Engineer: A loop glutamate sits beside an aromatic patch on our target, a MORN repeat protein from Rhodobacterales.

The target sequence is MRHFLCAAVAAFAATPLWAGELASGDEITSTISGNTVQGSMADGSAYTEFYDTDGTIKGADYTGAWRVEDDQMCFDYGEEENCWGVAIDGESVTWMNGDTADGTGTVVSGNPNEF

The starting nanobody is QVQLQESGGGLVQAGGSLRLSCAASGRILDLFATGWYRQAPGKEREFVATILRRGSIYYADSVKGRFTISRDNAKNTVYLQMNSLKPEDTAVYYCAAFRLRRGPGISLSVSAVDYWGQGTQVTVSS

The two are predicted to dock like this:
Amino acid sequence: MRHFLCAAVAAFAATPLWAGELASGDEITSTISGNTVQGSMADGSAYTEFYDTDGTIKGADYTGAWRVEDDQMCFDYGEEENCWGVAIDGESVTWMNGDTADGTGTVVSGNPNEF
Amino acid sequence: QVQLQESGGGLVQAGGSLRLSCAASGRILDLFATGWYRQAPGKEREFVATILRRGSIYYADSVKGRFTISRDNAKNTVYLQMNSLKPEDTAVYYCAAFRLRRGPGISLSVSAVDYWGQGTQVTVSS
């Protein structure tokens, strides 16, 4: 009777550091449209922007255009349009460039700054 | 190599006008937003005006209606026409070039500037 001891190697399934936390395009639209986001970017710059339902960005002394495409939010201030993934947790948003968080914000209902 | 050279500064009486010029090297006007910043004695450098690569223009509130930024791509030059000058406009004026951050938000702050000129003095006497 031949006894073979097979050493079972336990494979730990590595949980991805980031997986499935990015918002869908519909979640982005429902969170952002008609609301204000106030926050800061990784370079230290602060921002406050109202995202009007017609696709207009309104800041204190400027305007731009926003839209949602391919589960990303896209921004155009009169230069090249650029798009970010969005991580949403309650009222908090994180602007994602692949695995890199490029900025954060807090969603505030409506247009309280009257931009 | 990126070079920005300002000219046109000087002494002017309040209510007067000056036109500043910024000669840019190479393809700066094709590749960068360009603008004007100023630093008064004992103060931080501050934004004055910018013109984006595609032509959109922004002004600081303190100069809106009095200052006009423009450019001449054939001469590779950016201009600041300063009208109705006030003593508080006294400062060293710097030409600047930068790539605009691509949202959220626009940063026109000093920290966003990639290249500075050497500055030109504007003095407005009362």
């Amino acid at each position: 009777m031949r006894h073979f001891l097979c050493a079972a190697v336990a494979a730990f399934a590595a949980t991805p550091l980031w997986a499935g936390e990015l918002a869908s395009g519909d979640e982005i639209t429902s969170t952002i449209s008609g609301n204000t986001v106030q926050g800061s970017m990784a370079d230290g710059s602060a921002y406050t922007e109202f995202y009007d339902t017609d696709g207009t960005i309104k800041g204190a002394d400027y305007t731009g255009a926003w839209r949602v495409e391919d589960d990303q939010m896209c921004f155009d201030y009169g230069e090249e349009e650029n798009c970010w993934g969005v991580a949403i947790d309650g009222e908090s948003v994180t602007w994602m460039n692949g695995d890199t968080a490029d900025g954060t914000g807090t969603v505030v209902s409506g247009n309280p700054n009257e931009f | 190599q990126v070079q920005l050279q300002e000219s046109g500064g000087g002494l002017v009486q309040a209510g007067g006008s000056l036109r500043l010029s910024c000669a840019a090297s190479g393809r700066i006007l094709d590749l960068f937003a360009t603008g004007w910043y100023r630093q008064a004695p004992g103060k931080e450098r501050e934004f004055v005006a910018t013109i984006l690569r595609r032509g959109s223009i922004y002004y600081a509130d303190s100069v809106k209606g009095r200052f006009t930024i423009s450019r001449d791509n054939a001469k590779n030059t950016v201009y600041l026409q300063m009208n109705s000058l006030k003593p508080e406009d006294t400062a060293v004026y710097y030409c600047a070039a930068f790539r605009l951050r691509r949202g959220p938000g626009i940063s026109l702050s000093v920290s966003a500037v990639d290249y500075w000129g050497q500055g030109t003095q504007v003095t407005v006497s009362s």

Analyst: Every structure and binding outcome here is a computed prediction, with nothing measured experimentally. Numbering runs sequentially along each chain, without an antibody scheme. That glutamate is target Glu79, contacted by the binder's CDR2 and CDR3 loops.

Engineer: Binder Pro104 rests against target Met41, Tyr47, Phe75 and Trp95, while binder Gly105 hydrogen-bonds through its backbone to target Glu49 and Tyr77. Does Pro104→Val with Gly105→Asp lose or gain affinity?

Analyst: It loses predicted affinity, and no reliable pose emerges. Valine may fit the aromatic patch poorly, or aspartate may repel target Glu49.

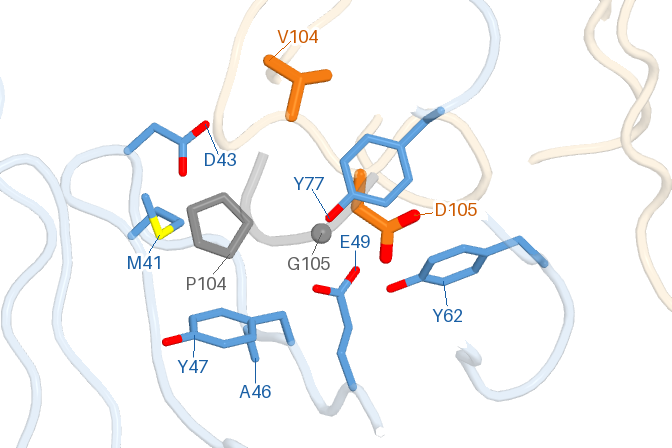
Pro104→Val and Gly105→Asp overlaid on the earlier pose near target Tyr47 and Glu49, with old side chains gray, new ones orange and target residues blue. Only one of the repeated predictions is pictured each time, with dashes for its possible hydrogen bonds; only those that persist from model to model count as bonds in the text.

Engineer: Binder Arg102 leans on target Trp84, and binder Ser107 grazes target Ser45. Verdict on Arg102→Pro with Ser107→Asp?

Analyst: Strongly beneficial in the prediction, so this becomes the reference, the design we build on and compare against. Proline meets target Asn82 and Trp84, aspartate stays peripheral, and binder Tyr58 gains contact with target Thr63. Proline may stiffen CDR3 usefully, though either mutation could contribute.

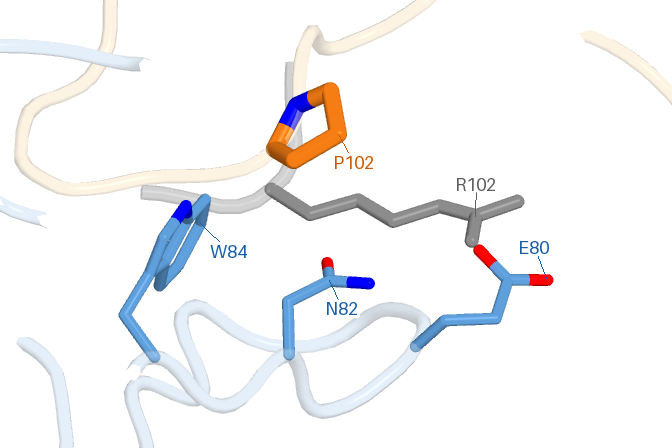
Arg102→Pro beside target Glu80, Asn82 and Trp84.

Engineer: In CDR2, Ser56 skims target Tyr77 and Gly78. Binder Tyr58 lies against target Tyr62 and Thr63, hydrogen-bonding to the backbone of Thr63 and Tyr77. What happens with Ser56→Thr and Tyr58→Phe?

Analyst: Predicted binding improves, and both enter the reference. Threonine stays marginal, phenylalanine keeps the ring contacts, and binder Ile106 gains a backbone hydrogen bond to target Tyr62. The lost hydroxyl appears dispensable.

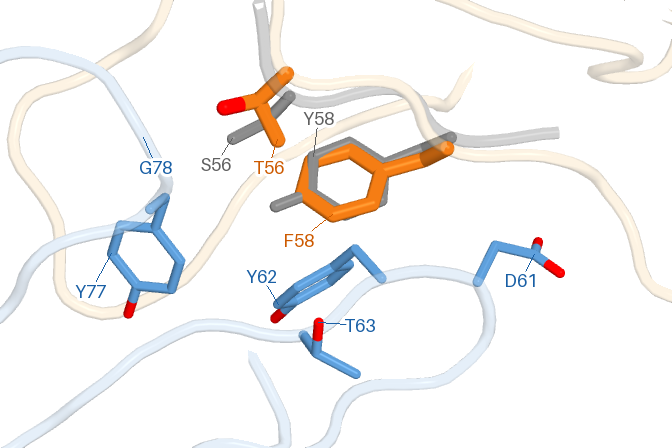
Ser56→Thr and Tyr58→Phe near target Tyr62, Thr63 and Tyr77.

Engineer: Binder Pro104 occupies the aromatic patch, and Ile106 touches target Tyr62 and Tyr77. Which way does Pro104→Val with Ile106→Thr shift affinity?

Analyst: Sharply downward in the model. The pose changes, with valine against target Tyr77 and threonine hydrogen-bonded to target Asp102. The original nonpolar pair probably helps seat the loop.

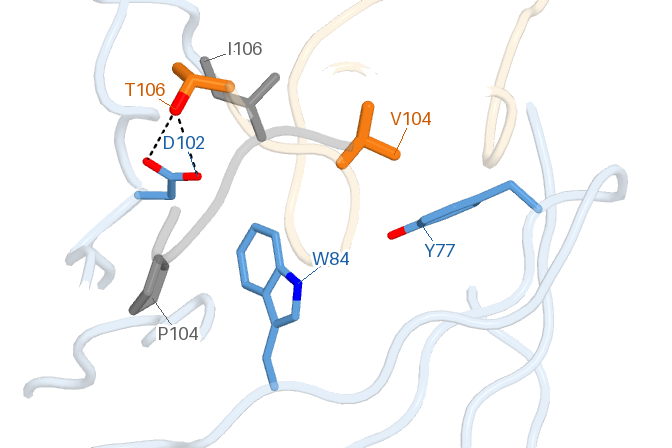
Pro104→Val and Ile106→Thr near target Tyr77, Trp84 and Asp102, with the old binder overlaid on the new pose.

Engineer: Binder Gly103 brushes target Met41, Tyr77 and Trp84, while binder Gly105 bonds to target Glu49 and Tyr77. Is Gly103→Lys with Gly105→Ala a loss or a gain?

Analyst: A predicted loss. Lysine forms a salt bridge with target Asp43, and alanine touches target Met41 and Tyr47. However, the glycine's backbone bonds disappear and binder Pro102 leaves target Trp84, suggesting that added side chains displace the loop.

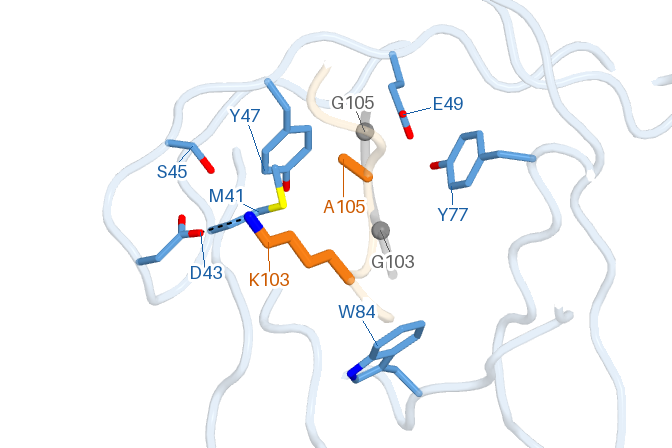
Gly103→Lys and Gly105→Ala among target Met41, Asp43, Tyr47 and Glu49.

Engineer: Verdict on Pro104→Gln with Gly105→Asn, replacing the proline in the aromatic patch and its backbone-bonded neighbour?

Analyst: Highly detrimental, the model predicts, with no dependable placement. Polar amides are costly to bury and probably suit this hydrophobic surface poorly.

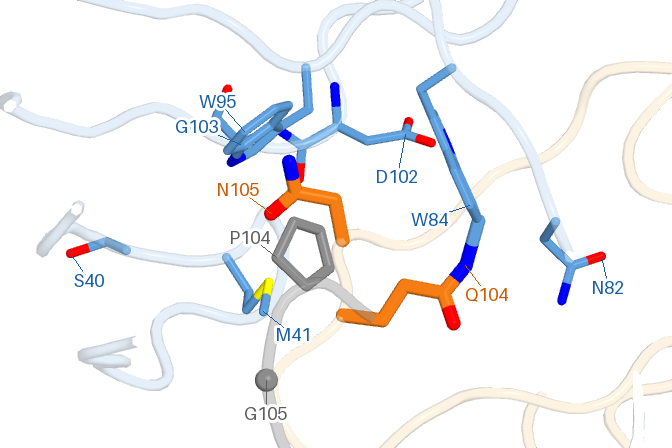
Pro104→Gln and Gly105→Asn near target Met41, Trp84 and Trp95.

Engineer: Binder Arg101 touches target Met41 and hydrogen-bonds to Ser45. What happens if Arg101→His accompanies Gly105→Arg, at the glycine holding target Glu49 and Tyr77?

Analyst: Modelled binding deteriorates greatly. Histidine only grazes target Asp43. The new arginine pairs with that aspartate and keeps the Tyr77 bond, but loses Glu49. Binder Pro102 also leaves target Asn82 and Trp84, so a new salt bridge apparently cannot repay the disruption.

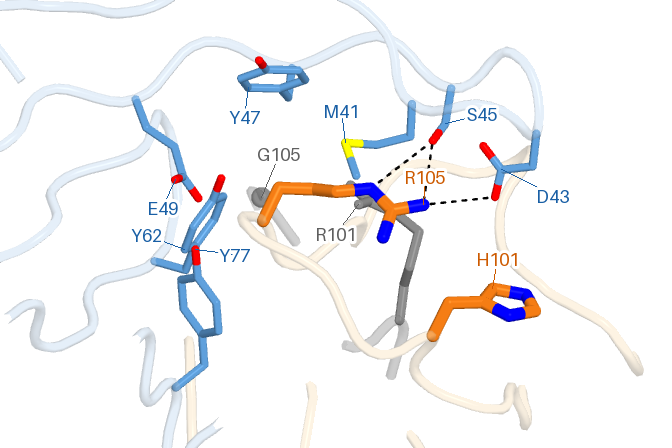
Arg101→His and Gly105→Arg near target Asp43, Ser45 and Glu49.

Engineer: Binder Leu52 touches target Glu79, and binder Pro102 meets target Asn82 and Trp84. Predict the direction for Leu52→Tyr with Pro102→Ile.

Analyst: Downward; expected affinity drops steeply. Tyrosine keeps the Glu79 contact, but isoleucine holds only Asn82, and binder Pro104 loses target Tyr47. Removing the ring at 102 may reshape CDR3, though tyrosine could also hurt.

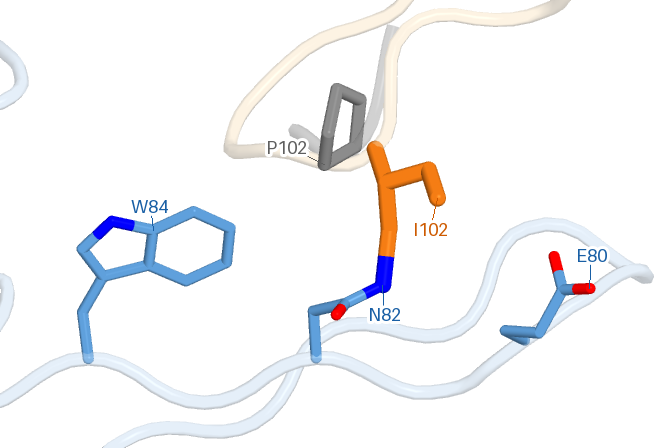
Pro102→Ile beside target Glu80, Asn82 and Trp84.

Engineer: Leu31 in CDR1 has no lasting target contact, while binder Ile106 sits against target Tyr62 and Tyr77. Does Leu31→Asp with Ile106→Val lose or gain?

Analyst: It gains predicted affinity and becomes the reference. Valine keeps both tyrosines and the backbone bond to Tyr62, while aspartate stays off the interface. These contacts do not explain the gain.

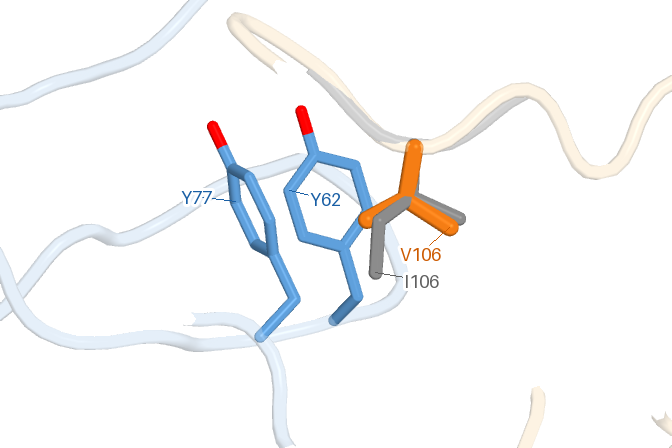
Ile106→Val beside target Tyr62 and Tyr77.

Engineer: Binder Arg101 now also forms a salt bridge with target Asp43, and binder Gly105 retains its backbone bonds. Verdict on Arg101→Tyr with Gly105→Phe?

Analyst: Severely detrimental by prediction, leaving no credible pose. Tyrosine cannot replace the positive charge, and phenylalanine probably crowds a place where the backbone needs to approach closely.

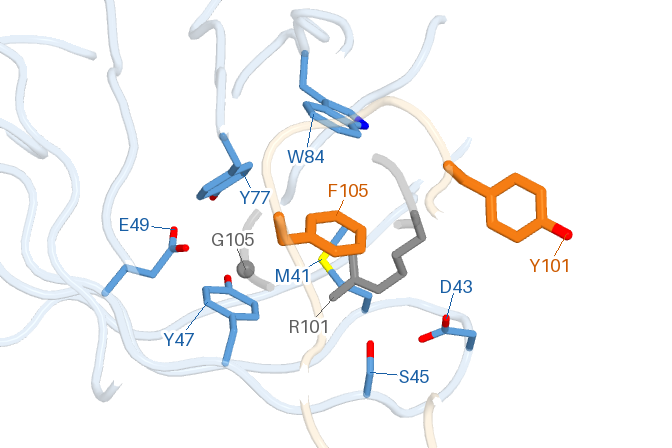
Arg101→Tyr and Gly105→Phe overlaid on the earlier pose near target Asp43, Glu49 and Tyr77.

Engineer: What happens with Leu52→Phe, against target Glu79, and Val106→Ile, against target Tyr62 and Tyr77?

Analyst: Computed binding deteriorates. Phenylalanine adds contact with target Tyr77, and isoleucine keeps valine's partners, so the contacts offer no clear cause. The smaller side chains may simply fit better.

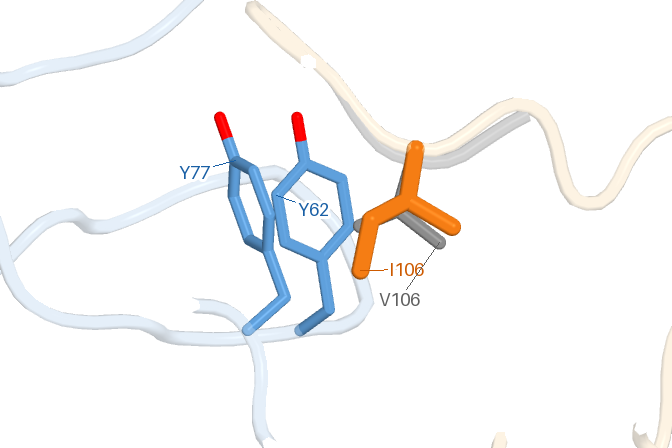
Val106→Ile beside target Tyr62 and Tyr77.

Engineer: Neither Phe32 in CDR1 nor Arg99 in CDR3 steadily touches the target. Which way does a step with Phe32→Tyr and Arg99→Gln move affinity?

Analyst: Neither direction; predicted affinity is about unchanged, and the reference stays. Neither replacement engages the target, which probably explains the indifference.

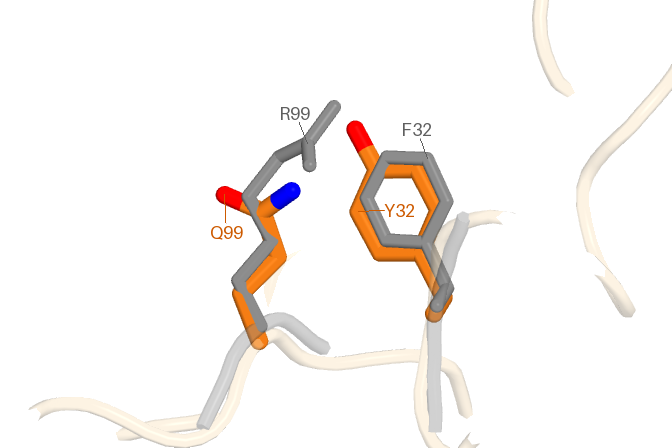
Phe32→Tyr and Arg99→Gln, with no target residue close enough to draw.

Engineer: Binder Arg53 forms salt bridges with target Glu79 and Glu80, plus a backbone bond to Glu79. Binder Pro102 rests on target Asn82 and Trp84. Loss or gain for Arg53→Lys with Pro102→Tyr?

Analyst: A large predicted loss. Lysine scarcely reaches target Glu79, while tyrosine contacts Glu79 and Asn82 but misses Trp84. Charge alone may not replace arginine's reach and forked tip, although losing proline confounds that reading.

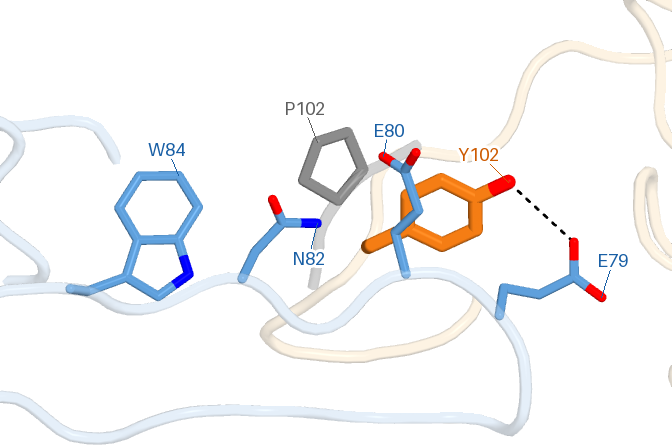
Pro102→Tyr among target Glu79, Asn82 and Trp84.

Engineer: Binder Phe58 lies against target Tyr62 and Thr63, and binder Gly105 bonds to target Glu49 and Tyr77. Verdict on Phe58→Lys with Gly105→Ala?

Analyst: Very detrimental in the model, which finds no trustworthy pose. Lysine gives up the aromatic face, and even alanine's methyl may be too much at 105.

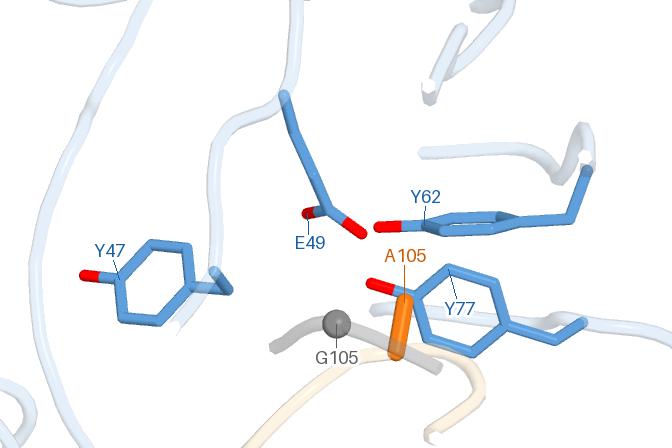
Gly105→Ala overlaid on the earlier pose near target Tyr47, Glu49 and Tyr77.

Engineer: What happens with Leu52→Phe, beside target Glu79, and Pro102→Ser, on target Asn82 and Trp84?

Analyst: Binding is expected to weaken. Phenylalanine again adds target Tyr77, but serine only brushes proline's partners. Serine may loosen the loop, though phenylalanine has now appeared in two losing steps.

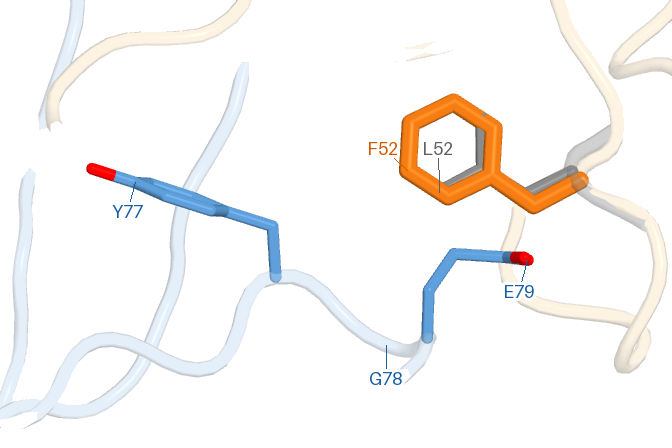
Leu52→Phe beside target Tyr77, Gly78 and Glu79.

Engineer: Binder Thr56 skims target Tyr77 and Gly78, and binder Pro102 still meets target Asn82 and Trp84. Predict the direction for the reversions Thr56→Ser and Pro102→Arg.

Analyst: Downward; modelled affinity drops. Serine stays marginal, while arginine keeps both of proline's partners and adds a hydrogen bond to Asn82. That suggests proline's value lies in restraining the backbone, though this step does not isolate it.

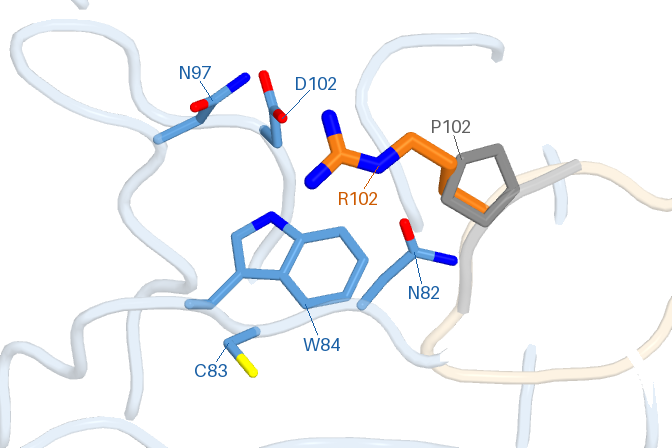
Pro102→Arg near target Asn82, Trp84 and Asp102.

Engineer: Binder Leu100 presses on target Glu79, and binder Leu108 grazes target Asp61 and Tyr62. Does Leu100→Arg with Leu108→Arg lose or gain?

Analyst: It loses heavily in predicted affinity, with no convincing pose. Nearby acids do not guarantee that arginine helps; the leucines may support CDR3's shape.

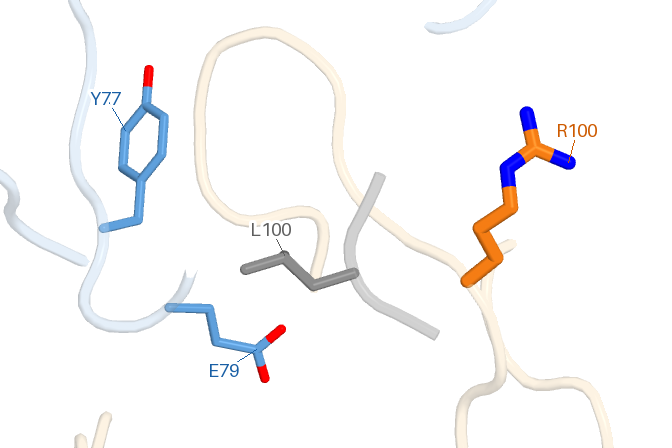
Leu100→Arg overlaid on the earlier pose near target Tyr77 and Glu79.

Engineer: Which design comes out best overall?

Analyst: The one carrying Leu31→Asp, Ser56→Thr, Tyr58→Phe, Arg102→Pro, Ile106→Val and Ser107→Asp. It is predicted to bind far better than the start, with a confidently modelled interface.

Its sequence is QVQLQESGGGLVQAGGSLRLSCAASGRILDDFATGWYRQAPGKEREFVATILRRGTIFYADSVKGRFTISRDNAKNTVYLQMNSLKPEDTAVYYCAAFRLRPGPGVDLSVSAVDYWGQGTQVTVSS

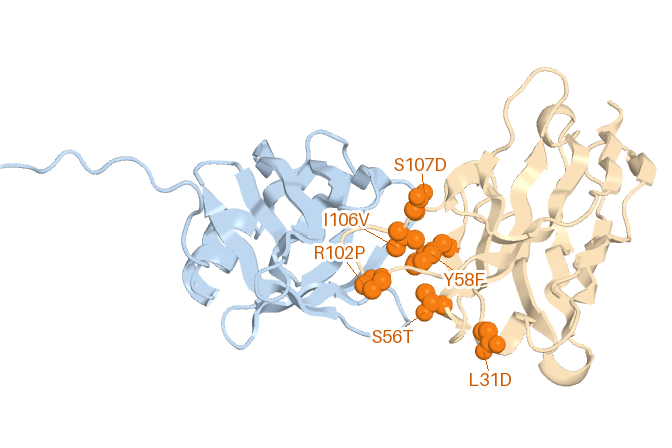
The whole final complex, with the target pale blue, the binder pale orange and side chains that differ from the start as orange spheres.

Engineer: What does this target want from a binder?

Analyst: The predictions favor a compact CDR3 tip. Binder Pro102 rests on target Asn82 and Trp84, and binder Pro104 fits among target Met41, Tyr47, Phe75, Trp84 and Trp95. Glycine at binder position 105 brings the backbone close to target Glu49 and Tyr77, and a small nonpolar valine at 106 meets target Tyr62 and Tyr77.

Around that tip, they favor binder Arg53 and Arg54 facing target Glu79 and Glu80, binder Arg101 facing target Asp43, leucines at 52 and 100 against target Glu79, and an aromatic ring at 58 against target Tyr62.

They disfavor every side chain tried at 105, replacing either proline, aromatic bulk at 52, and adding charge at the expense of packing or backbone bonds. Because the mutations come in pairs, each preference for a single position remains an inference.